# Interface edits in a nanobody against an EfeO-type cupredoxin-like protein

The target was an EfeO-type cupredoxin-like domain-containing protein from *Euzebya*.

Target sequence: MWVLLAVTVSACAPTGDPAAPSTVAADGPPADTLAVGLTDFAIATSADRVVDGTVTLEVTNAGATAHDLRIAGDRADLRTDVLPPGGTTTITVTTAGEDALTLRCTLPGHRRQGMETSLSVTTEPPP

Starting nanobody (VHH) sequence: EVQLLESGGGEVQPGGSLRLSCAASGFTISDYDSSWYRQAPGKQREWVSVIQSNGKTAYAESVKGRFTISRDNAKNTLYLQMSSLRAEDTAVYYCTSTDVDDDDPDDAGTYWGQGTLVTVKP

Backbone model:
Amino acid sequence: MWVLLAVTVSACAPTGDPAAPSTVAADGPPADTLAVGLTDFAIATSADRVVDGTVTLEVTNAGATAHDLRIAGDRADLRTDVLPPGGTTTITVTTAGEDALTLRCTLPGHRRQGMETSLSVTTEPPP
Amino acid sequence: EVQLLESGGGEVQPGGSLRLSCAASGFTISDYDSSWYRQAPGKQREWVSVIQSNGKTAYAESVKGRFTISRDNAKNTLYLQMSSLRAEDTAVYYCTSTDVDDDDPDDAGTYWGQGTLVTVKP
């Protein structure tokens, strides 16, 4: 009996959600529109830096359980409705005067399982 | 000391109604997001409904139109009014409250009740 476990490539994707947004571009400019993917149990964003001003978040629940997104900073405190699997929403955040924003899921236990991340708020890259 | 105590579970016929209560002590329930979860035998715990501290509500698709979450701040109590009950609603129901402003990574601001059993007889 041949035990060829050639299917052991499942370790290359965290949480294994193919519908999640692309990983953050390492050196891209600050984003004014951000894709946010919620999975079980991670938050993926299309950038780790956002503009100082106004930013639009396009949030998708690509997980198999319900999730929401809370966006908090020194002044900002916004929450989406709870999204069922496959749910999407768009939310606009005022980032003027913020240094950073914390993104997290507020459902019990999800932050501890990995559903917390941060974004830096920055001006344009130096010349 | 913080407690959440569920009550109101029991046996009911299909199409029947029950009201679950969750009495909170040791904290002010209106400062928290409060939810109902349920766990049927052999299944994972699933979210049922939430009422946020600001009063907004949301429901799982499977219970929309049949269940209503509410909160009585003077009694410090969370409710779930269940109507048009079906066999698939049979589960242990849990209330939970979460302080969403708690930055503690160990979830110190999340409290759970012990659960109350709802059985919908065929």
């Amino acid at each position: 009996m041949w035990v060829l476990l050639a299917v052991t490539v499942s370790a290359c994707a965290p949480t294994g959600d193919p519908a999640a947004p692309s990983t953050v571009a390492a050196d891209g400019p600050p984003a004014d529109t951000l894709a946010v993917g919620l999975t079980d149990f991670a938050i993926a964003t299309s950038a780790d830096r956002v503009v100082d001003g106004t930013v639009t978040l396009e949030v998708t629940n690509a997980g198999a359980t319900a999730h929401d997104l809370r966006i908090a900073g020194d002044r900002a405190d916004l929450r989406t409705d709870v999204l069922p699997p496959g749910g999407t929403t768009t939310i606009t955040v005022t980032t003027a005067g913020e240094d950073a924003l914390t993104l997290r899921c507020t459902l019990p236990g999800h932050r501890r399982q990995g559903m917390e991340t941060s974004l830096s708020v920055t001006t344009e890259p130096p010349p | 000391e913080v407690q959440l105590l569920e009550s109101g579970g029991g046996e009911v016929q299909p199409g029947g109604s029950l009201r679950l209560s969750c009495a909170a002590s040791g904290f002010t329930i209106s400062d928290y997001d409060s939810s109902w979860y349920r766990q049927a035998p052999g299944k994972q715990r699933e979210w049922v409904s939430v009422i946020q501290s600001n009063g907004k509500t949301a429901y799982a698709e499977s219970v929309k139109g049949r269940f209503t979450i509410s909160r009585d701040n003077a009694k410090n109590t969370l409710y779930l009014q269940m109507s048009s009950l079906r066999a698939e609603d049979t589960a242990v129901y849990y209330c939970t409250s979460t302080d969403v402003d708690d930055d503690d990574p160990d979830d110190a601001g999340t409290y759970w009740g012990q659960g109350t059993l709802v059985t919908v007889k065929p």

The modelled site on the target comprised loop segments around Ala66, Val82 and Pro108, the strand residues Arg70, Asp77, Arg79 and Arg104, and the helical residues Arg111 and Arg112. Numbering is sequential along each chain and follows no antibody scheme.

All structures and changes in binding described here were predicted, and none was measured. Each trial applied an edit to the baseline, the best design up to that point, and the edit was carried forward only if the variant ranked higher.

## D107W

Asp107, in the binder's CDR3, formed a salt bridge with target Arg112 and a hydrogen bond to the backbone of target Gly109. Its replacement by tryptophan was computed to be unfavorable. The variant could not be placed reliably on the target, but losing an acid beside an arginine plausibly contributed.

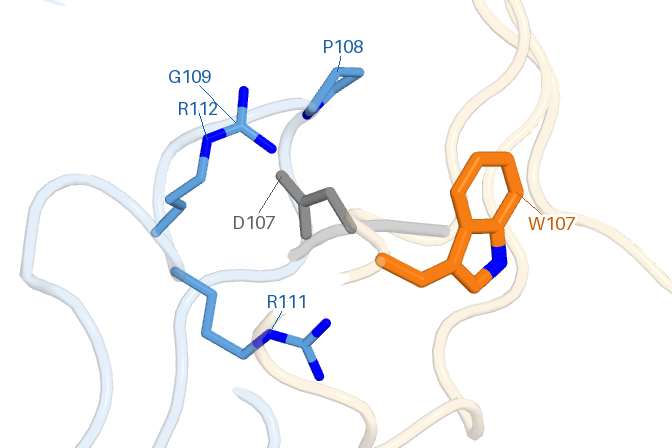
D107W laid onto the baseline pose near target Pro108, Gly109, Arg111 and Arg112, with the old side chain gray, the new one orange and target residues blue. Only one of the repeated predictions is pictured each time, with dashes for its possible hydrogen bonds; a bond that most other predictions lack is treated as absent in the text.

## T98I

Binder Thr98, also in CDR3, only grazed target Thr106 and Pro108. Isoleucine came out about level in the prediction and was not kept. It brushed the same residues just as lightly, suggesting that a more hydrophobic side chain offered little without closer contact.

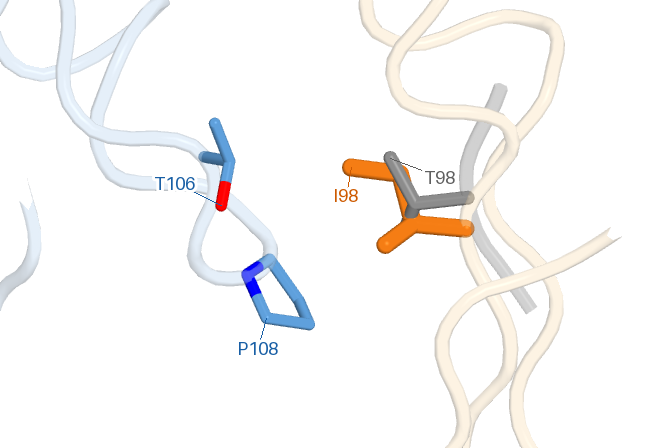
T98I beside target Thr106 and Pro108.

## T110S

Thr110 of CDR3 rested against target Pro108. Serine, which lacks threonine's methyl group, was roughly equivalent by the score, and the baseline stood. Ser110 made only marginal contact with target Pro108 and Gly109, so the original packing was probably worth little.

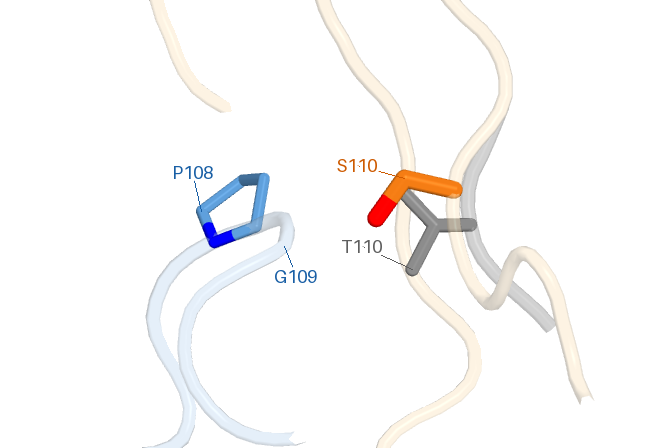
T110S with target Pro108 and Gly109.

## D33N

In CDR1, Asp33 formed a salt bridge with target Arg79. The edit to asparagine was predicted to destabilize the complex severely, and no dependable pose emerged. Because asparagine preserves the size of aspartate while removing its charge, the result pointed to the importance of the ion pair.

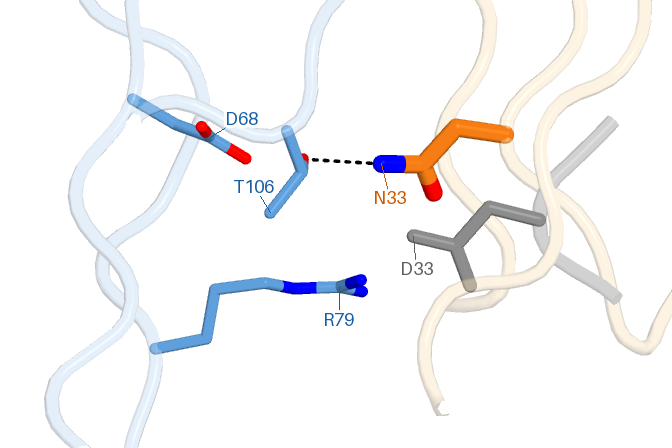
D33N among target Asp68, Arg79 and Thr106.

## D104S

The backbone of binder Asp104, in CDR3, was hydrogen-bonded to target Arg111. Serine came out ahead in the prediction, and D104S entered the baseline.

The backbone bond persisted. Elsewhere, framework Trp47 moved its packing from target Val82 to Pro84, binder Gln52 settled against target Asp81, binder Asp33 approached the like-charged target Asp68, and binder Asp101 lost its salt bridge to target Arg70. These mixed changes offered no clear explanation for the gain.

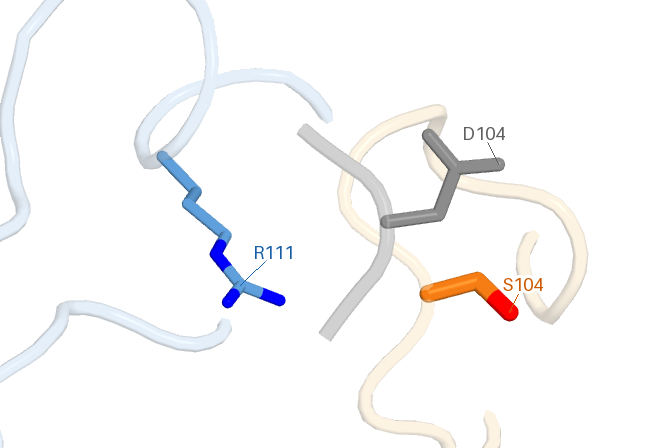
D104S next to target Arg111.

## D33G

Binder Asp33 now lay near target Asp68 while still pairing with target Arg79. Glycine was far inferior by the score and left the binding mode uncertain. Removing the side chain eliminated the salt bridge and supplied nothing in its place, the likely source of the penalty.

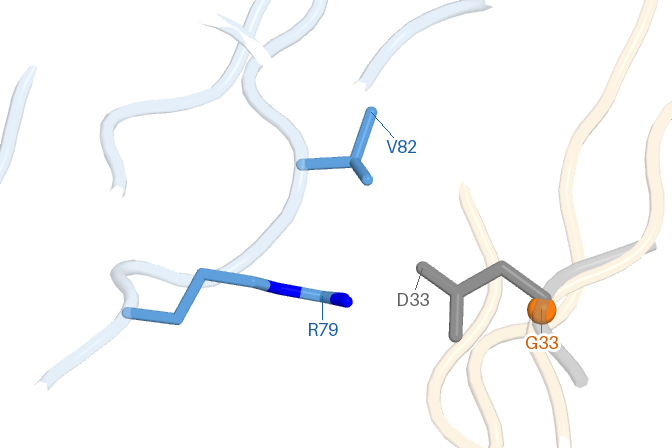
D33G superposed on the baseline pose, with target Arg79 and Val82.

## Y59P

Tyr59 of CDR2 made glancing contact with target Pro84. Proline was computed to be strongly unfavorable. It had no consistent target contact, and the pose shifted: binder Trp47 returned from target Pro84 to Val82, and binder Val50 lost its packing against that valine. Proline restricts the backbone and lacks an amide hydrogen, so it may have distorted the segment supporting these contacts.

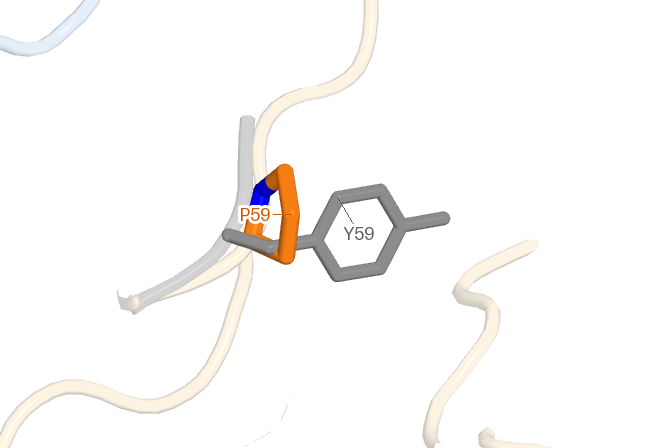
Y59P, with the baseline binder laid onto the variant's pose and no target residue near enough to draw.

## K56S

Lys56 of CDR2 lay against target Asp81 and formed a salt bridge with it. The serine variant came out behind in the prediction. Ser56 scarcely reached the aspartate, and binder Gln52 traded its hydrogen bond to the backbone of target Val82 for one to that of Thr80. Such rearrangements apparently did not compensate for the missing positive charge.

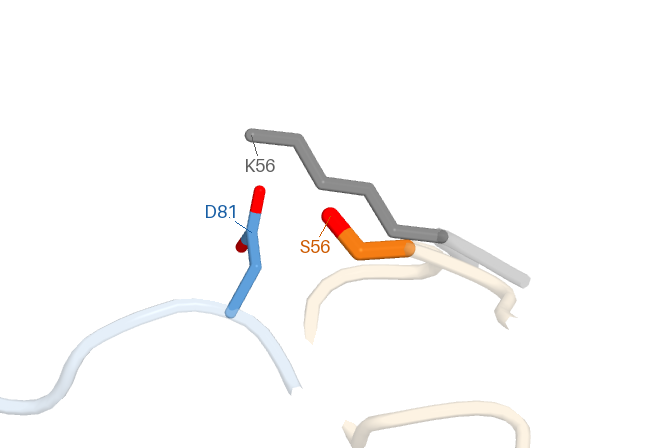
K56S opposite target Asp81.

## T98Y

Binder Thr98 still only skimmed target Thr106 and Pro108. Tyrosine was predicted to stabilize the complex greatly, making D104S+T98Y the baseline.

Tyr98 packed across target Thr106, Leu107 and Pro108. Binder Asp107 also gained a salt bridge to target Arg111, while binder Val100 lost a backbone hydrogen bond to target Arg70. The broad aromatic ring probably covered loop surface that neither threonine nor isoleucine could reach, and such rings generally pack well against proline.

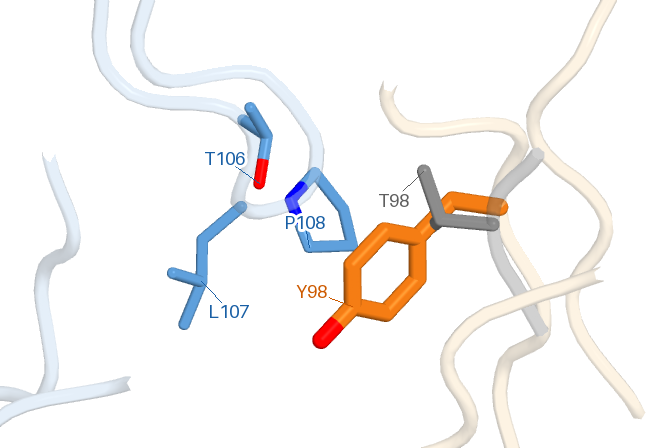
T98Y beside target Thr106, Leu107 and Pro108.

## V100Q

Val100 of CDR3 contacted target Arg79 and Thr106, with its backbone hydrogen-bonded to target Arg104. Glutamine was computed to be about neutral and was not adopted. It preserved all these interactions, suggesting that the position accepted polar and nonpolar side chains alike.

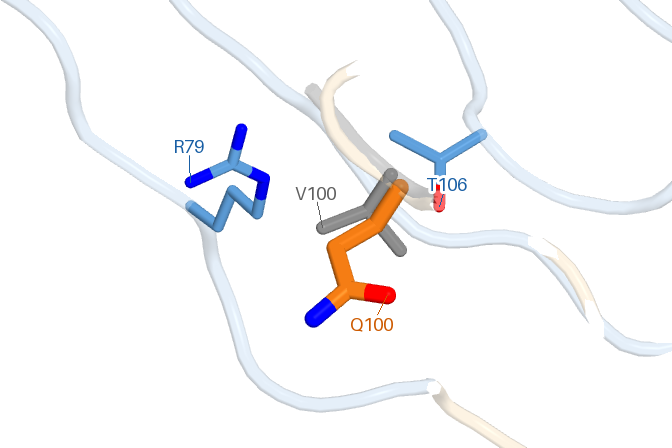
V100Q with target Arg79 and Thr106.

## S104D

Binder Ser104 held the backbone hydrogen bond to target Arg111. Restoring aspartate left the prediction essentially unchanged, so serine stayed. Asp104 made only slight contact with that arginine, and binder Asp107 lost its salt bridge to it. Serine's earlier advantage may therefore have depended on the rest of CDR3, which now included Tyr98.

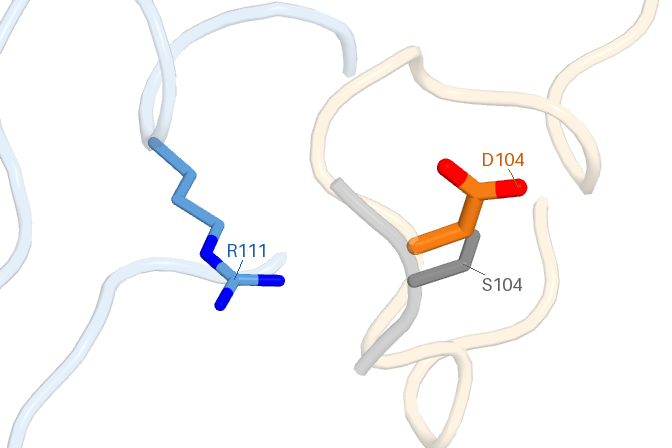
S104D next to target Arg111.

## D101Y

In the current baseline, Asp101 of CDR3 again formed a salt bridge with target Arg70, but it also sat near the like-charged target Asp77. Tyrosine was superior by the score, and the baseline became D104S+T98Y+D101Y.

Tyr101 lay against target Arg70, Asp77 and Arg79, and its backbone hydrogen-bonded to the first of these. Binder Gln52 gained a hydrogen bond to target Asp81, while binder Val100 lost its bond to target Arg104. Relief of repulsion, together with ring packing along the arginines, plausibly outweighed the lost ion pair.

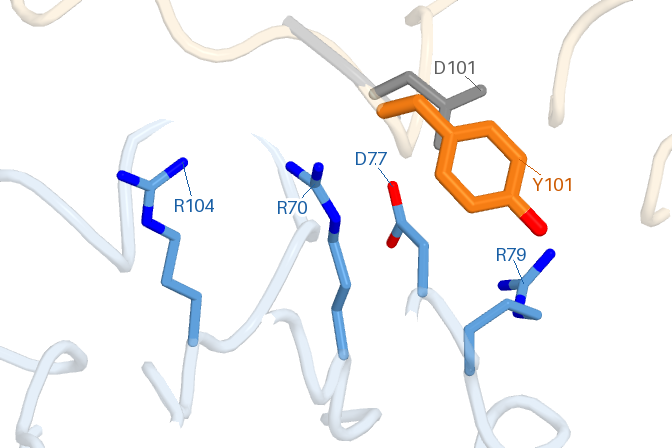
D101Y among target Arg70, Asp77, Arg79 and Arg104.

## Q52K

Gln52 of CDR2 packed against target Asp81 and Val82, hydrogen-bonding to the former and to the backbone of the latter. Lysine came out far behind in the prediction and gave no trustworthy pose. Although its charge might seem to suit an aspartate, lysine cannot both donate and accept hydrogen bonds as an amide does, and target Arg79 may have repelled it.

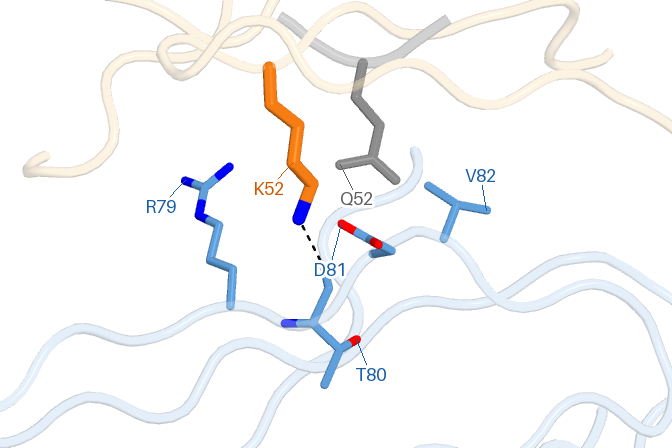
Q52K near target Arg79, Thr80, Asp81 and Val82.

## Y98I

Binder Tyr98 spanned target Thr106, Leu107 and Pro108. Exchanging it for isoleucine was computed to be unfavorable. Ile98 merely brushed those residues, and binder Tyr101 lost its backbone bond to target Arg70, although binder Trp47 gained contact with target Pro85. As before, isoleucine appeared too short to cover the loop.

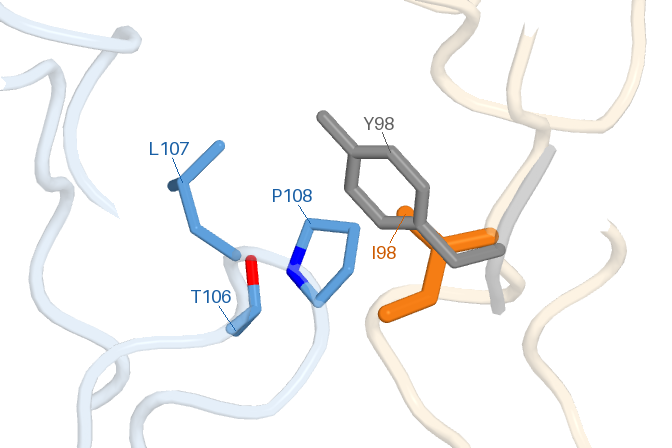
Y98I with target Thr106, Leu107 and Pro108.

## Y98A

This edit reduced binder Tyr98, which covered the same target loop, to alanine. The variant was inferior by the score. Ala98 retained only a faint contact with target Thr106, consistent with the ring having supplied the useful packing.

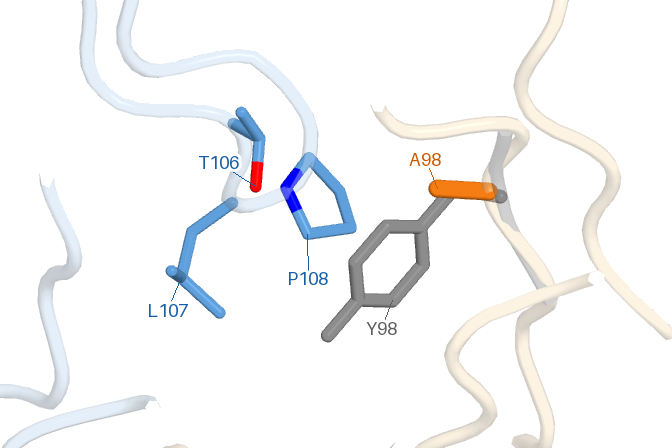
Y98A facing target Thr106, Leu107 and Pro108.

## Y98L

Leucine next replaced the ring of binder Tyr98 that lay over target Thr106 to Pro108. The edit was predicted to destabilize the complex greatly. Leu98 packed against target Thr106 alone, and binder Ala58 and Thr96 lost their contacts with target Pro84 and Pro108, respectively. Binder Tyr101 also lost its backbone bond. Since the penalty exceeded alanine's, leucine's branched shape may have disturbed neighboring contacts.

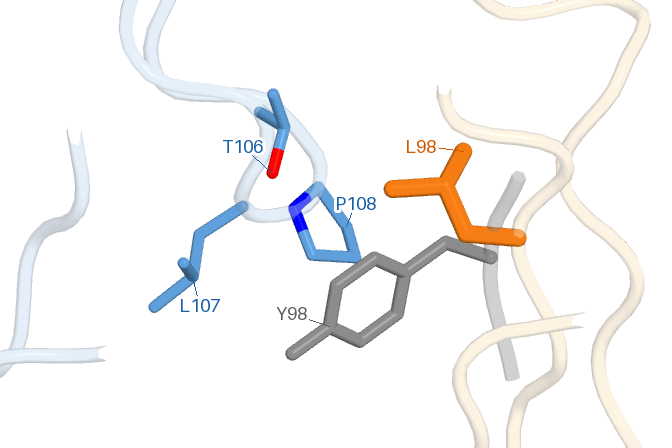
Y98L alongside target Thr106, Leu107 and Pro108.

## D33W

Binder Asp33 remained paired with target Arg79 and close to target Asp68. Tryptophan came out behind in the prediction. Trp33 packed against target Arg79 and Val82, while binder Tyr101 gained a hydrogen bond to target Arg79 and stopped packing against Arg70. The added surface may have partly offset the lost charge, which asparagine and glycine, on earlier baselines, apparently could not do.

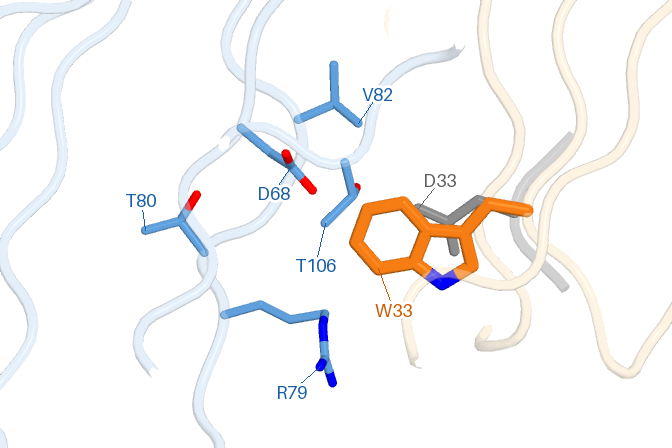
D33W among target Asp68, Arg79, Thr80, Val82 and Thr106.

## A58V

Ala58 of CDR2 sat against target Pro84. Valine was comparable by the score and was not retained. It reached target Val82 as well as Pro84, but the extra contact brought no evident predicted benefit.

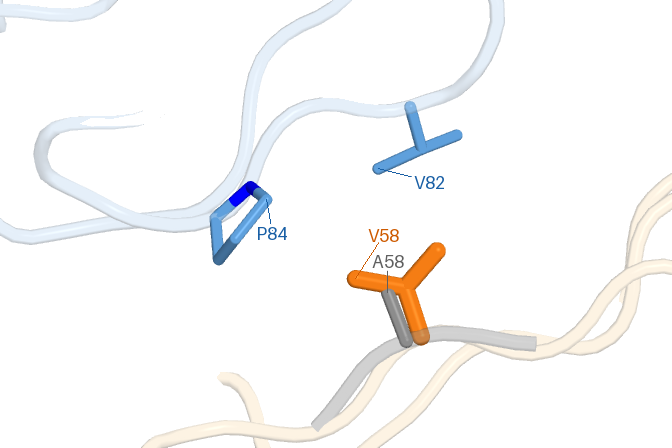
A58V with target Val82 and Pro84.

## D104S+T98Y+D101Y and the preferences of the site

The best design carried D104S+T98Y+D101Y. It came out far ahead of the start in the prediction, and its interface was modelled with confidence.

Final sequence: EVQLLESGGGEVQPGGSLRLSCAASGFTISDYDSSWYRQAPGKQREWVSVIQSNGKTAYAESVKGRFTISRDNAKNTLYLQMSSLRAEDTAVYYCTSYDVYDDSPDDAGTYWGQGTLVTVKP

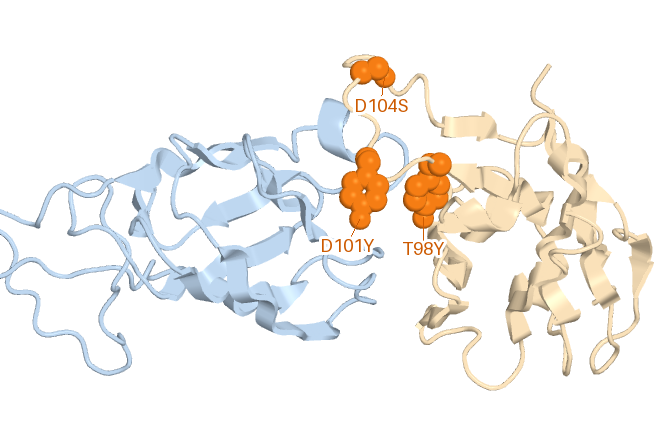
The final complex, with the target pale blue, the binder pale orange and the side chains that differ from the start as orange spheres.

The predictions favored tyrosine at two CDR3 positions. At binder position 98, the source of the largest gain, the ring covered target Thr106 to Pro108, and no aliphatic residue tried could substitute for it. At binder position 101, tyrosine suited the mixed charges of target Arg70, Asp77 and Arg79 better than aspartate did.

Around these rings, the predictions favored specific polar partners: binder Asp33 for target Arg79, binder Asp107 for target Arg111 and Arg112, binder Lys56 for target Asp81, and the neutral amide of binder Gln52 for target Asp81 and Val82. Binder Asp103 paired with target Arg70 and Arg104, and framework Trp47 and Trp112 lay against target Pro84 and Pro108, respectively, though none of these was varied.

Binder positions 58, 100 and 110 tolerated the alternatives tried, and serine's advantage at position 104 appeared to depend on context. By the predictions, a binder for this site should avoid giving up the charges at positions 33, 56 and 107, placing lysine at 52 or proline at 59, and exchanging the ring at 98 for a small or branched side chain.